Q: The starting design is a nanobody directed at a bacterial helix-turn-helix domain protein.

The target's sequence is: MTEFQQQFSKRLKEIRIASGLSQEEFAEAVGVAPKTVSYWENGHNAISFNKLPVMANALGIPIYKLFVFTDSLTKNSNQDIMEFLSSMTEKERLTVLAVIKAILMLK

The nanobody's sequence is: QLQLVESGGGLVQAGGSMRLSCAASRNLNGFSMGWHRQAPGKQRELVAKIVARHTGYADSVKGRFTISRDNTKNTVYLQMNSLKVEDTAVYYCAATHVVELETYWGQGTQVTVSS

Folding the sequences together gives this model.
Amino acid sequence: MTEFQQQFSKRLKEIRIASGLSQEEFAEAVGVAPKTVSYWENGHNAISFNKLPVMANALGIPIYKLFVFTDSLTKNSNQDIMEFLSSMTEKERLTVLAVIKAILMLK
Amino acid sequence: QLQLVESGGGLVQAGGSMRLSCAASRNLNGFSMGWHRQAPGKQRELVAKIVARHTGYADSVKGRFTISRDNTKNTVYLQMNSLKVEDTAVYYCAATHVVELETYWGQGTQVTVSS
């Protein structure tokens, strides 16, 4: 089991508990057996790609928030910014920099 | 920071109905909302919860209480029907941001059910 799978399973459990849903209630909302939710949260099963939107809807969050692991966000905001920028084309980066400069000039 | 303000409590006769409101200071997207109650000398207990479209209730209130939310007004409601003297308590609204894991509480509103 990869470190990513462990982080996702831990994060899914945290979000489910914060939402107040039991494993049984979450399983019903997603359309799976309760033991499947238990396996997901313990990192024992791969999660089907088509289940991610249904999970997000059941938890009341946008799908990308399932992948926001608290450990990584609290450690280094500069690293998060650099990862975001590295996924862009050069043209996109120049556009973002122009917007940032405009915002800073307003101060 | 999220502020929650409960209203609608008061005195009601057994068998009656009452609606509680919980107004939030901001948008409730990403929040799980709940109503809790605490009777004198008892522990605070969850009465009803709502996250996205999912609702849940304590066994003692199933079929009598209904939780709902109005996202345009940033407000959560608790409709209480067929009230019993045992429902007498201070009712608290709670909000938990499911991603940030922060929980916020209102100050509470008193509900008194007389026989």

How does this binder sit on its target?

A: Every structure here is computed, and every change in binding is a prediction rather than a measurement. Residues are numbered sequentially along each chain, not by an antibody scheme.

In the binder's CDR1 loop, S32 rests against target S19 and hydrogen-bonds to its backbone. In CDR2, K49 lies against target G20, hydrogen-bonds to its backbone and forms a salt bridge with target E25. Binder V51 touches target S19 and L21, and binder H54 touches target L21 and A29. In CDR3, T96 meets target A18, V98 covers target I15, A18 and S19, and L101 leans on target E14. Binder V99 touches target I61 and K65 while its backbone hydrogen-bonds to target R11.

Each round is compared with the best design so far, called the template.

Q: The first mutation is V to I at position 98, where the valine touches target I15, A18 and S19. Is it predicted to strengthen binding?

A: Yes, it strengthens predicted binding, and I98 enters the template. The isoleucine keeps those contacts and also reaches target L59 and I61. Its extra carbon probably fills this hydrophobic patch more completely.

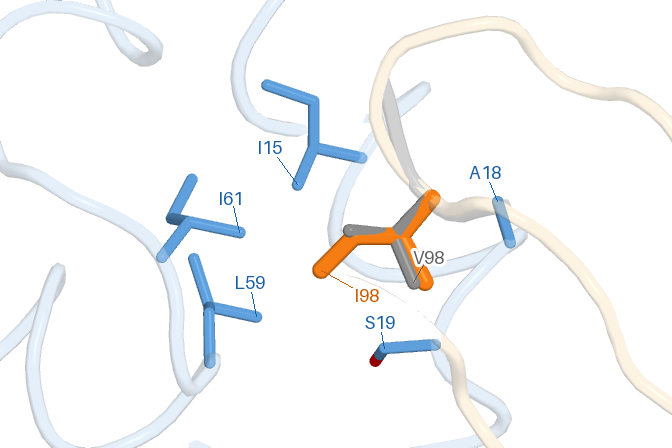
V to I at position 98, with the old side chain in gray, the new one in orange, and target I15, A18, S19, L59 and I61 in blue. These views use one predicted model apiece and draw its polar contacts as dashes; only those that persist from model to model count as bonds in the text.

Q: Binder G30, in CDR1, only grazes target G60 and I61. Does G to K at position 30 bring about stronger predicted binding than the template's?

A: No, predicted binding weakens greatly, so the glycine stays. The variant has no reliable modelled placement. A long, positive side chain may be unwelcome so near target K65, or the loop may need glycine's flexibility.

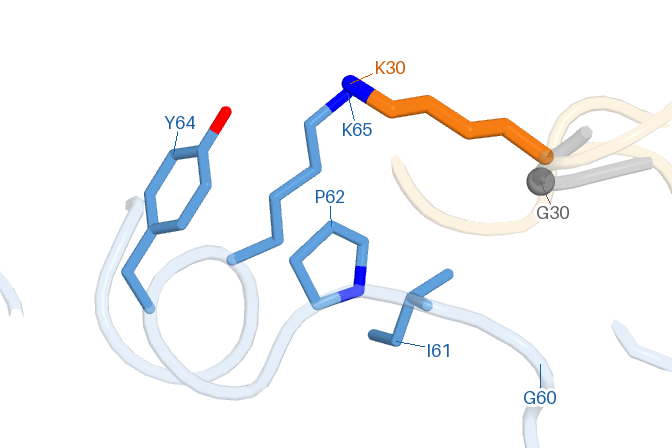
G to K at position 30, overlaid on the template's pose, with target G60, I61, P62, Y64 and K65.

Q: Binder V99 touches target I61 and K65, with a backbone hydrogen bond to target R11. Would V to P at position 99 be a step backward?

A: No, it is a predicted step forward, and P99 joins I98 in the template. Proline keeps the same contacts and hydrogen bond. Nearby, binder L101 gains contact with target I15, while binder I98 loses target L59. The proline ring restricts the backbone, which may hold CDR3 in a shape that suits the target.

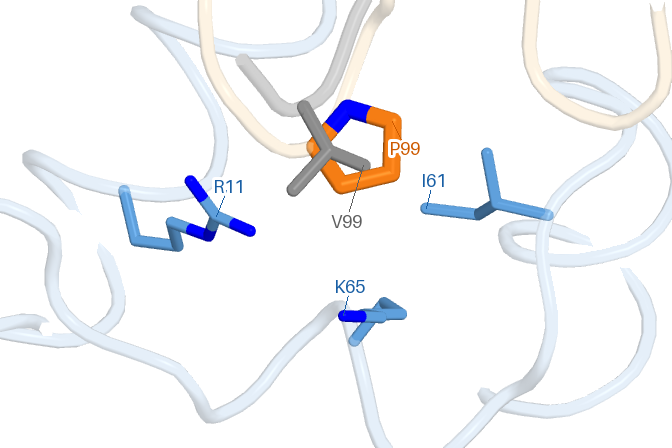
V to P at position 99, with target R11, I61 and K65.

Q: Binder A52, in CDR2, lightly brushes target N57, A58, L59 and G60. Does the variant with A to W at position 52 outperform the template?

A: No, it is predicted to underperform by a wide margin, and the alanine remains. The tryptophan settles against only target G60. There is probably no pocket here for so large a ring.

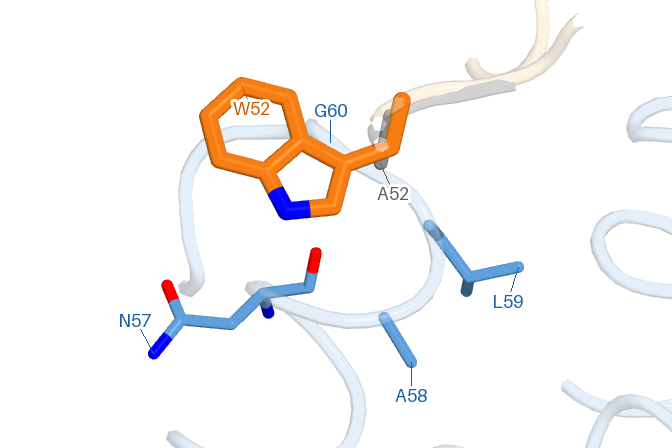
A to W at position 52, with target N57, A58, L59 and G60.

Q: Binder K49 hydrogen-bonds to the backbone of target G20 and pairs with target E25. Does K to A at position 49 strengthen modelled binding?

A: No, modelled binding gets much weaker, so the lysine is kept. No dependable arrangement of the complex emerges. Alanine can supply neither the side-chain hydrogen bond nor the salt bridge, which suggests that the lysine is a polar anchor.

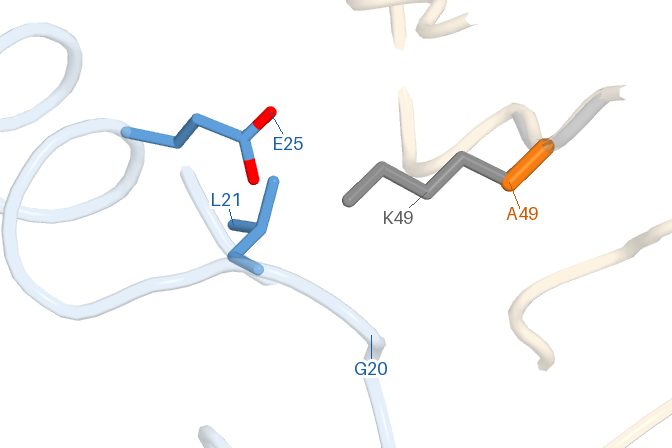
K to A at position 49, overlaid on the template's pose, with target G20, L21 and E25.

Q: Binder T96 rests on target A18. Does T to W at position 96 bring about stronger computed binding?

A: No, computed binding weakens sharply, and the template is unchanged. Where this variant sits is uncertain. Threonine lies close against the target helix, and tryptophan likely needs more room than is available.

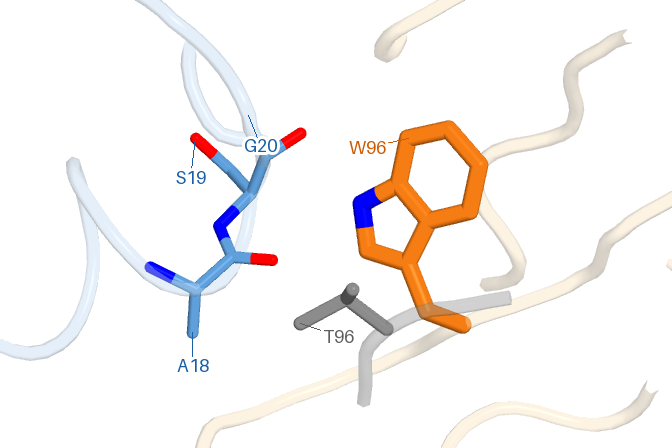
T to W at position 96, with target A18, S19 and G20.

Q: Binder P99 meets target I61 and K65, and its backbone bonds to target R11. Would P to L at position 99 be a step backward?

A: Yes, predicted binding worsens greatly, so the proline stays. The leucine variant cannot be placed with confidence. Hydrophobicity alone seems insufficient here: leucine reaches farther than proline or valine and restrains the backbone less.

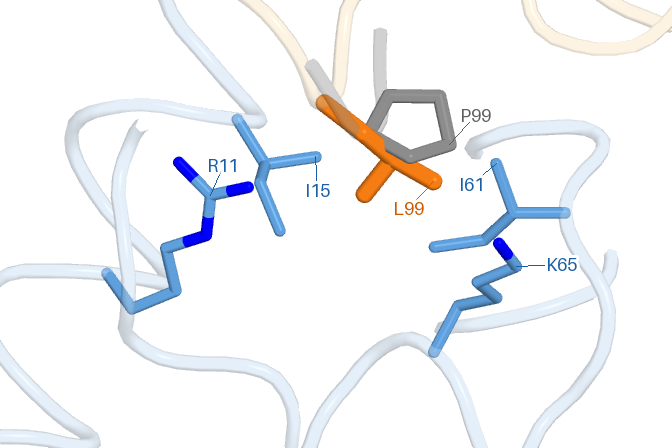
P to L at position 99, with target R11, I15, I61 and K65.

Q: Binder L101 now touches target E14, I15 and T70. Does the variant with L to H at position 101 outperform the template?

A: No, it falls far short in the prediction and is set aside. The histidine hydrogen-bonds to the backbone of target E14 and touches target E14 and A18, while binder V51 picks up target S19. However, position 101 loses target I15 and T70. The new hydrogen bond apparently cannot replace leucine's nonpolar fit.

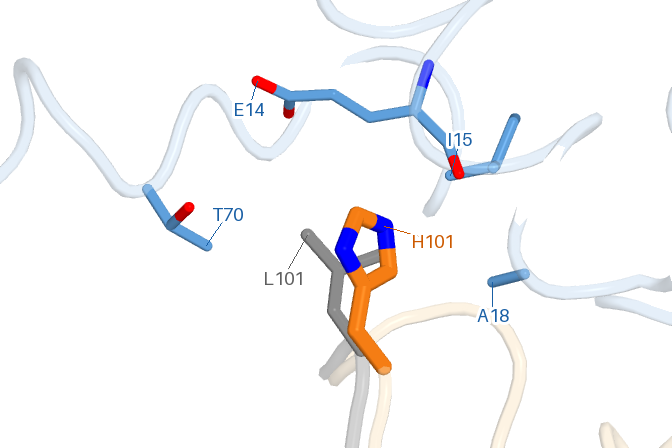
L to H at position 101, with target E14, I15, A18 and T70.

Q: Binder V51 sits against target L21. Is V to D at position 51 expected to strengthen binding?

A: No, binding is expected to get much weaker, and the valine remains. The prediction gives no trustworthy placement. Aspartate would press a charge against a hydrophobic side chain, probably shedding water without gaining a partner.

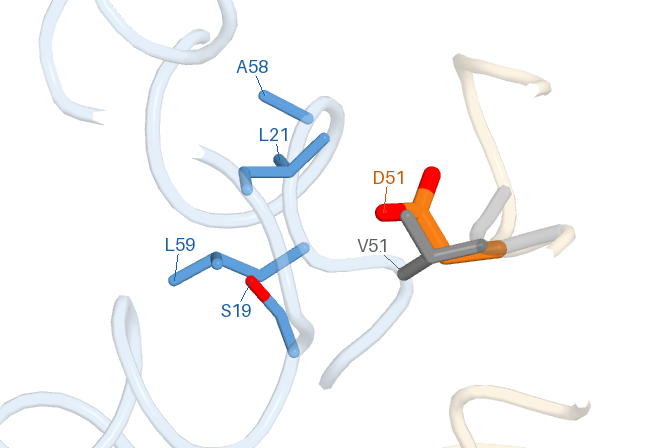
V to D at position 51, overlaid on the template's pose, with target S19, L21, A58 and L59.

Q: Binder S32 touches target S19 and hydrogen-bonds to its backbone. Does S to H at position 32 bring about stronger predicted binding?

A: No, predicted binding weakens greatly, so the serine is kept. The variant's position on the target is unresolved. Histidine can form hydrogen bonds, but its ring probably cannot fit where serine's small hydroxyl reaches the target backbone.

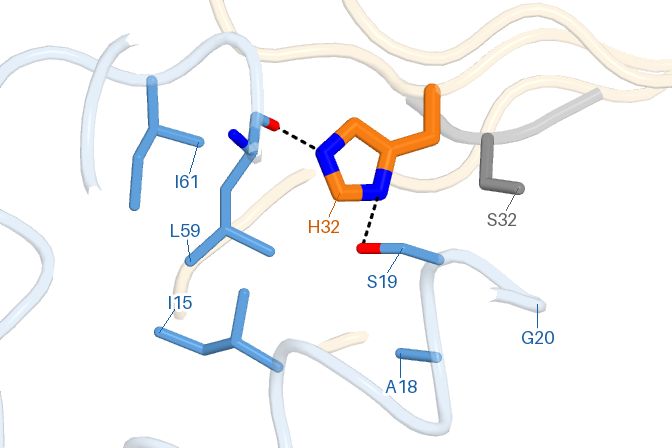
S to H at position 32, with target I15, A18, S19, G20, L59 and I61.

Q: Would L to K at position 101, replacing the leucine that meets target E14, I15 and T70, be a step backward?

A: Yes, modelled binding worsens severely, and the leucine stays. Lysine could in principle pair with target E14, but no convincing complex appears. As with histidine, a polar group seems a poor substitute for leucine beside target I15.

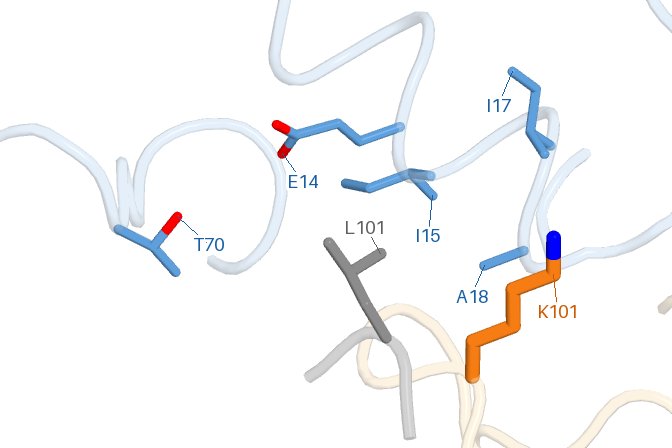
L to K at position 101, with target E14, I15, I17, A18 and T70.

Q: Take P to Q at position 99, where the proline lies against target I61 and K65 and bonds through its backbone to target R11. Does this variant outperform the template?

A: No, it is predicted to underperform heavily, and the proline remains. Its contacts cannot be assigned reliably. Glutamine, like leucine, is longer and more flexible, so both results point to a need for a compact residue that steadies the loop.

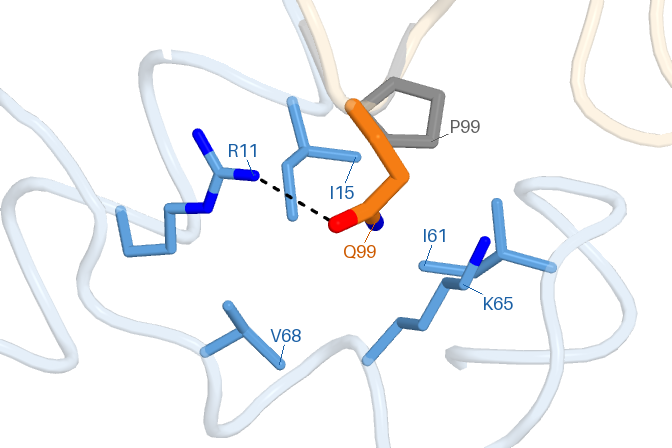
P to Q at position 99, with target R11, I15, I61, K65 and V68.

Q: Does S to I at position 32, replacing the serine hydrogen-bonded to target S19, strengthen computed binding?

A: No, computed binding gets far weaker, and the mutation is dropped. No clear binding geometry emerges. Isoleucine removes the hydroxyl and adds bulk, and together with histidine it suggests that this position needs a small hydrogen-bonding group.

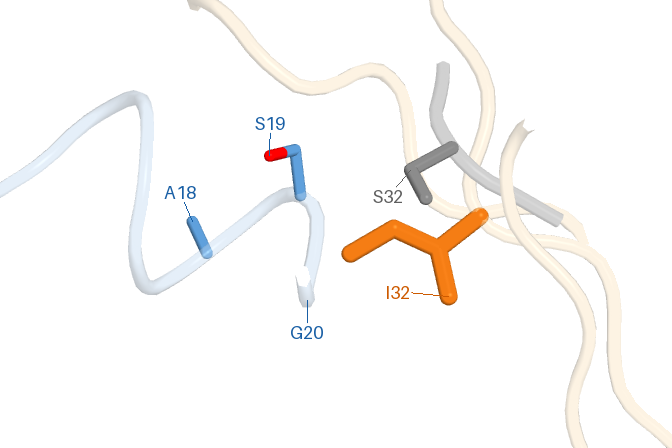
S to I at position 32, with target A18, S19 and G20.

Q: Does V to L at position 51, where the valine touches target L21, bring about stronger predicted binding?

A: No, predicted binding weakens greatly, so the valine stays. This variant also lacks a dependable placement. Since both aspartate and the hydrophobic leucine fare poorly, valine's short, branched shape probably matters alongside its nonpolar character.

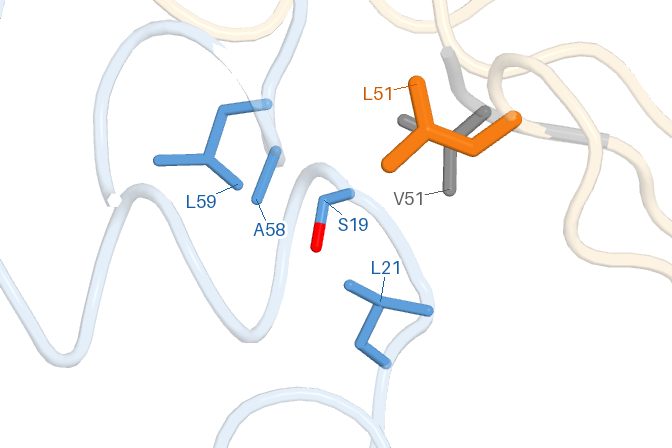
V to L at position 51, with target S19, L21, A58 and L59.

Q: Would T to M at position 96, where the threonine meets target A18, be a step backward?

A: Yes, predicted binding worsens, though less than with tryptophan, and the threonine is kept. Methionine still touches target A18, so the contacts do not explain the loss. Extra bulk may be a burden here, and one that a flexible chain accommodates better than a rigid ring.

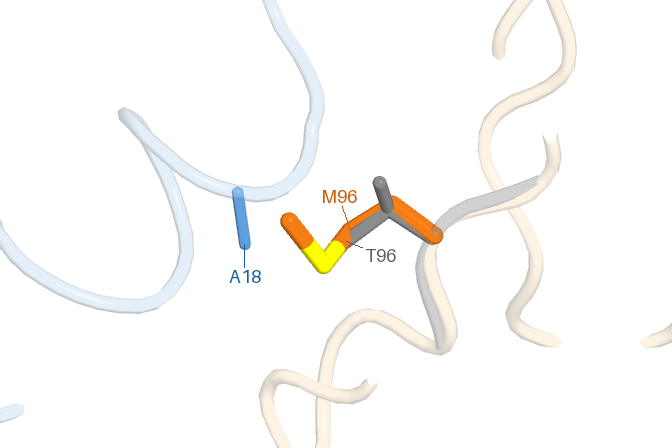
T to M at position 96, with target A18.

Q: Consider L to W at position 101, where the leucine lies against target E14, I15 and T70. Does this variant outperform the template?

A: No, it is computed to do much worse, and the leucine remains. How it would sit on the target is unclear. Tryptophan is largely hydrophobic but broad and rigid, so this site appears to select for size and shape as well as chemistry.

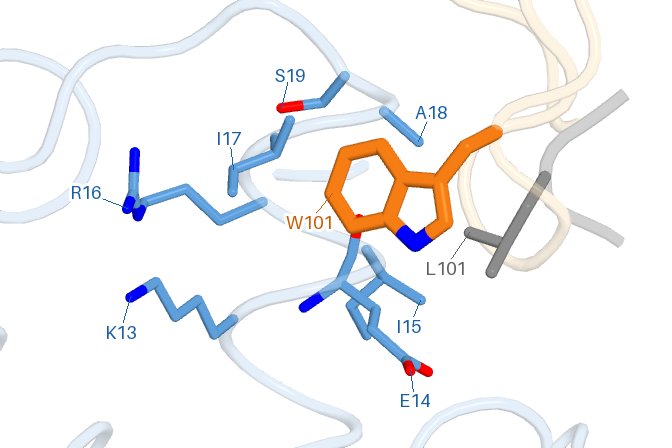
L to W at position 101, overlaid on the template's pose, with target K13 through S19.

Q: Binder I98 contacts target I15, A18, S19 and I61. Does I to K at position 98 strengthen modelled binding?

A: No, modelled binding gets much weaker, so the isoleucine stays. The prediction does not settle on a placement. Lysine would probably bury a charge in the mostly hydrophobic center of the site.

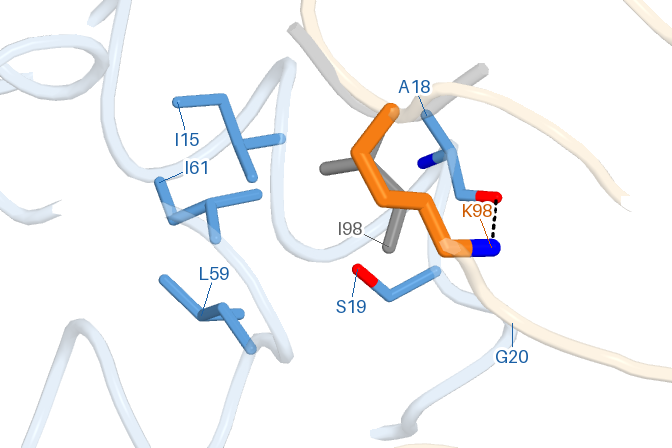
I to K at position 98, with target I15, A18, S19, G20, L59 and I61.

Q: Does I to Q at position 98, facing the same target I15, A18, S19 and I61, bring about stronger predicted binding?

A: No, predicted binding weakens sharply, and the isoleucine is again kept. There is no reliable complex to inspect. Glutamine is uncharged, which suggests that polarity, or losing the branched shape shared by valine and isoleucine, is enough to spoil the fit.

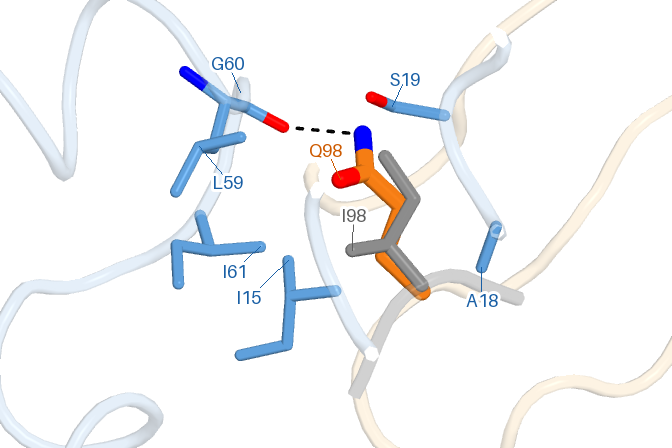
I to Q at position 98, with target I15, A18, S19, L59, G60 and I61.

Q: Binder G30 makes only glancing contact with target G60 and I61. Would G to R at position 30 be a step backward?

A: Yes, predicted binding worsens greatly, and the glycine stays. The arginine touches target P62, and binder V51 gains target S19, but the new positive charge lies close to target K65. Repulsion could explain both this result and the one for lysine, although a need for glycine's size or flexibility would too.

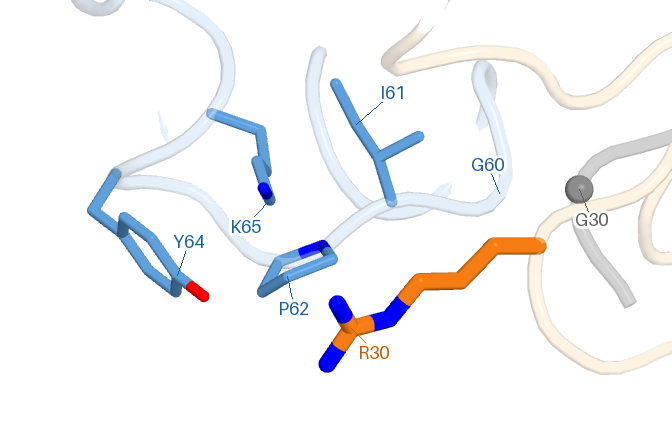
G to R at position 30, with target G60, I61, P62, Y64 and K65.

Q: Which design comes out best overall?

A: It is the template carrying V to I at position 98 and V to P at position 99. It is predicted to bind far better than the starting design, with moderate confidence in its modelled interface.

Its sequence is: QLQLVESGGGLVQAGGSMRLSCAASRNLNGFSMGWHRQAPGKQRELVAKIVARHTGYADSVKGRFTISRDNTKNTVYLQMNSLKVEDTAVYYCAATHIPELETYWGQGTQVTVSS

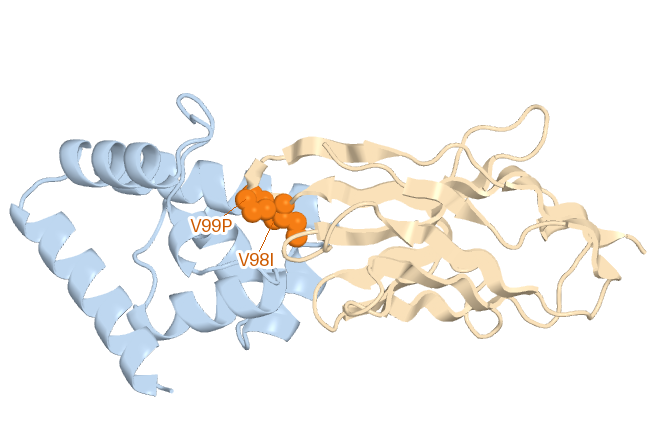
The whole final complex, with the target in pale blue, the binder in pale orange, and the changed binder side chains I98 and P99 as orange spheres.

Q: What does this target want from a binder?

A: The predictions favor a closely fitted, nonpolar CDR3. That means isoleucine at position 98 against target I15, A18, S19 and I61, and leucine at 101 against target E14, I15 and T70. It also means a compact, rigid proline at 99 beside target I61 and K65, with its backbone hydrogen-bonded to target R11.

Around that core, they favor keeping the polar anchors: a small serine at binder position 32 for the backbone of target S19, and a lysine at 49 for the backbone of target G20 and the charge of target E25. Short, branched side chains suit the neighboring spots, with valine at 51 on target L21 and threonine at 96 on target A18. Binder H54 touches target L21 and E25, but no round tests it.

The predictions argue against extra bulk at binder positions 32, 51, 52, 96, 99 and 101, against charged or polar replacements at 51, 98, 99 and 101, and against a long, positive side chain at 30, near target K65. What they reward is a small refinement of shape where the binder already meets the target.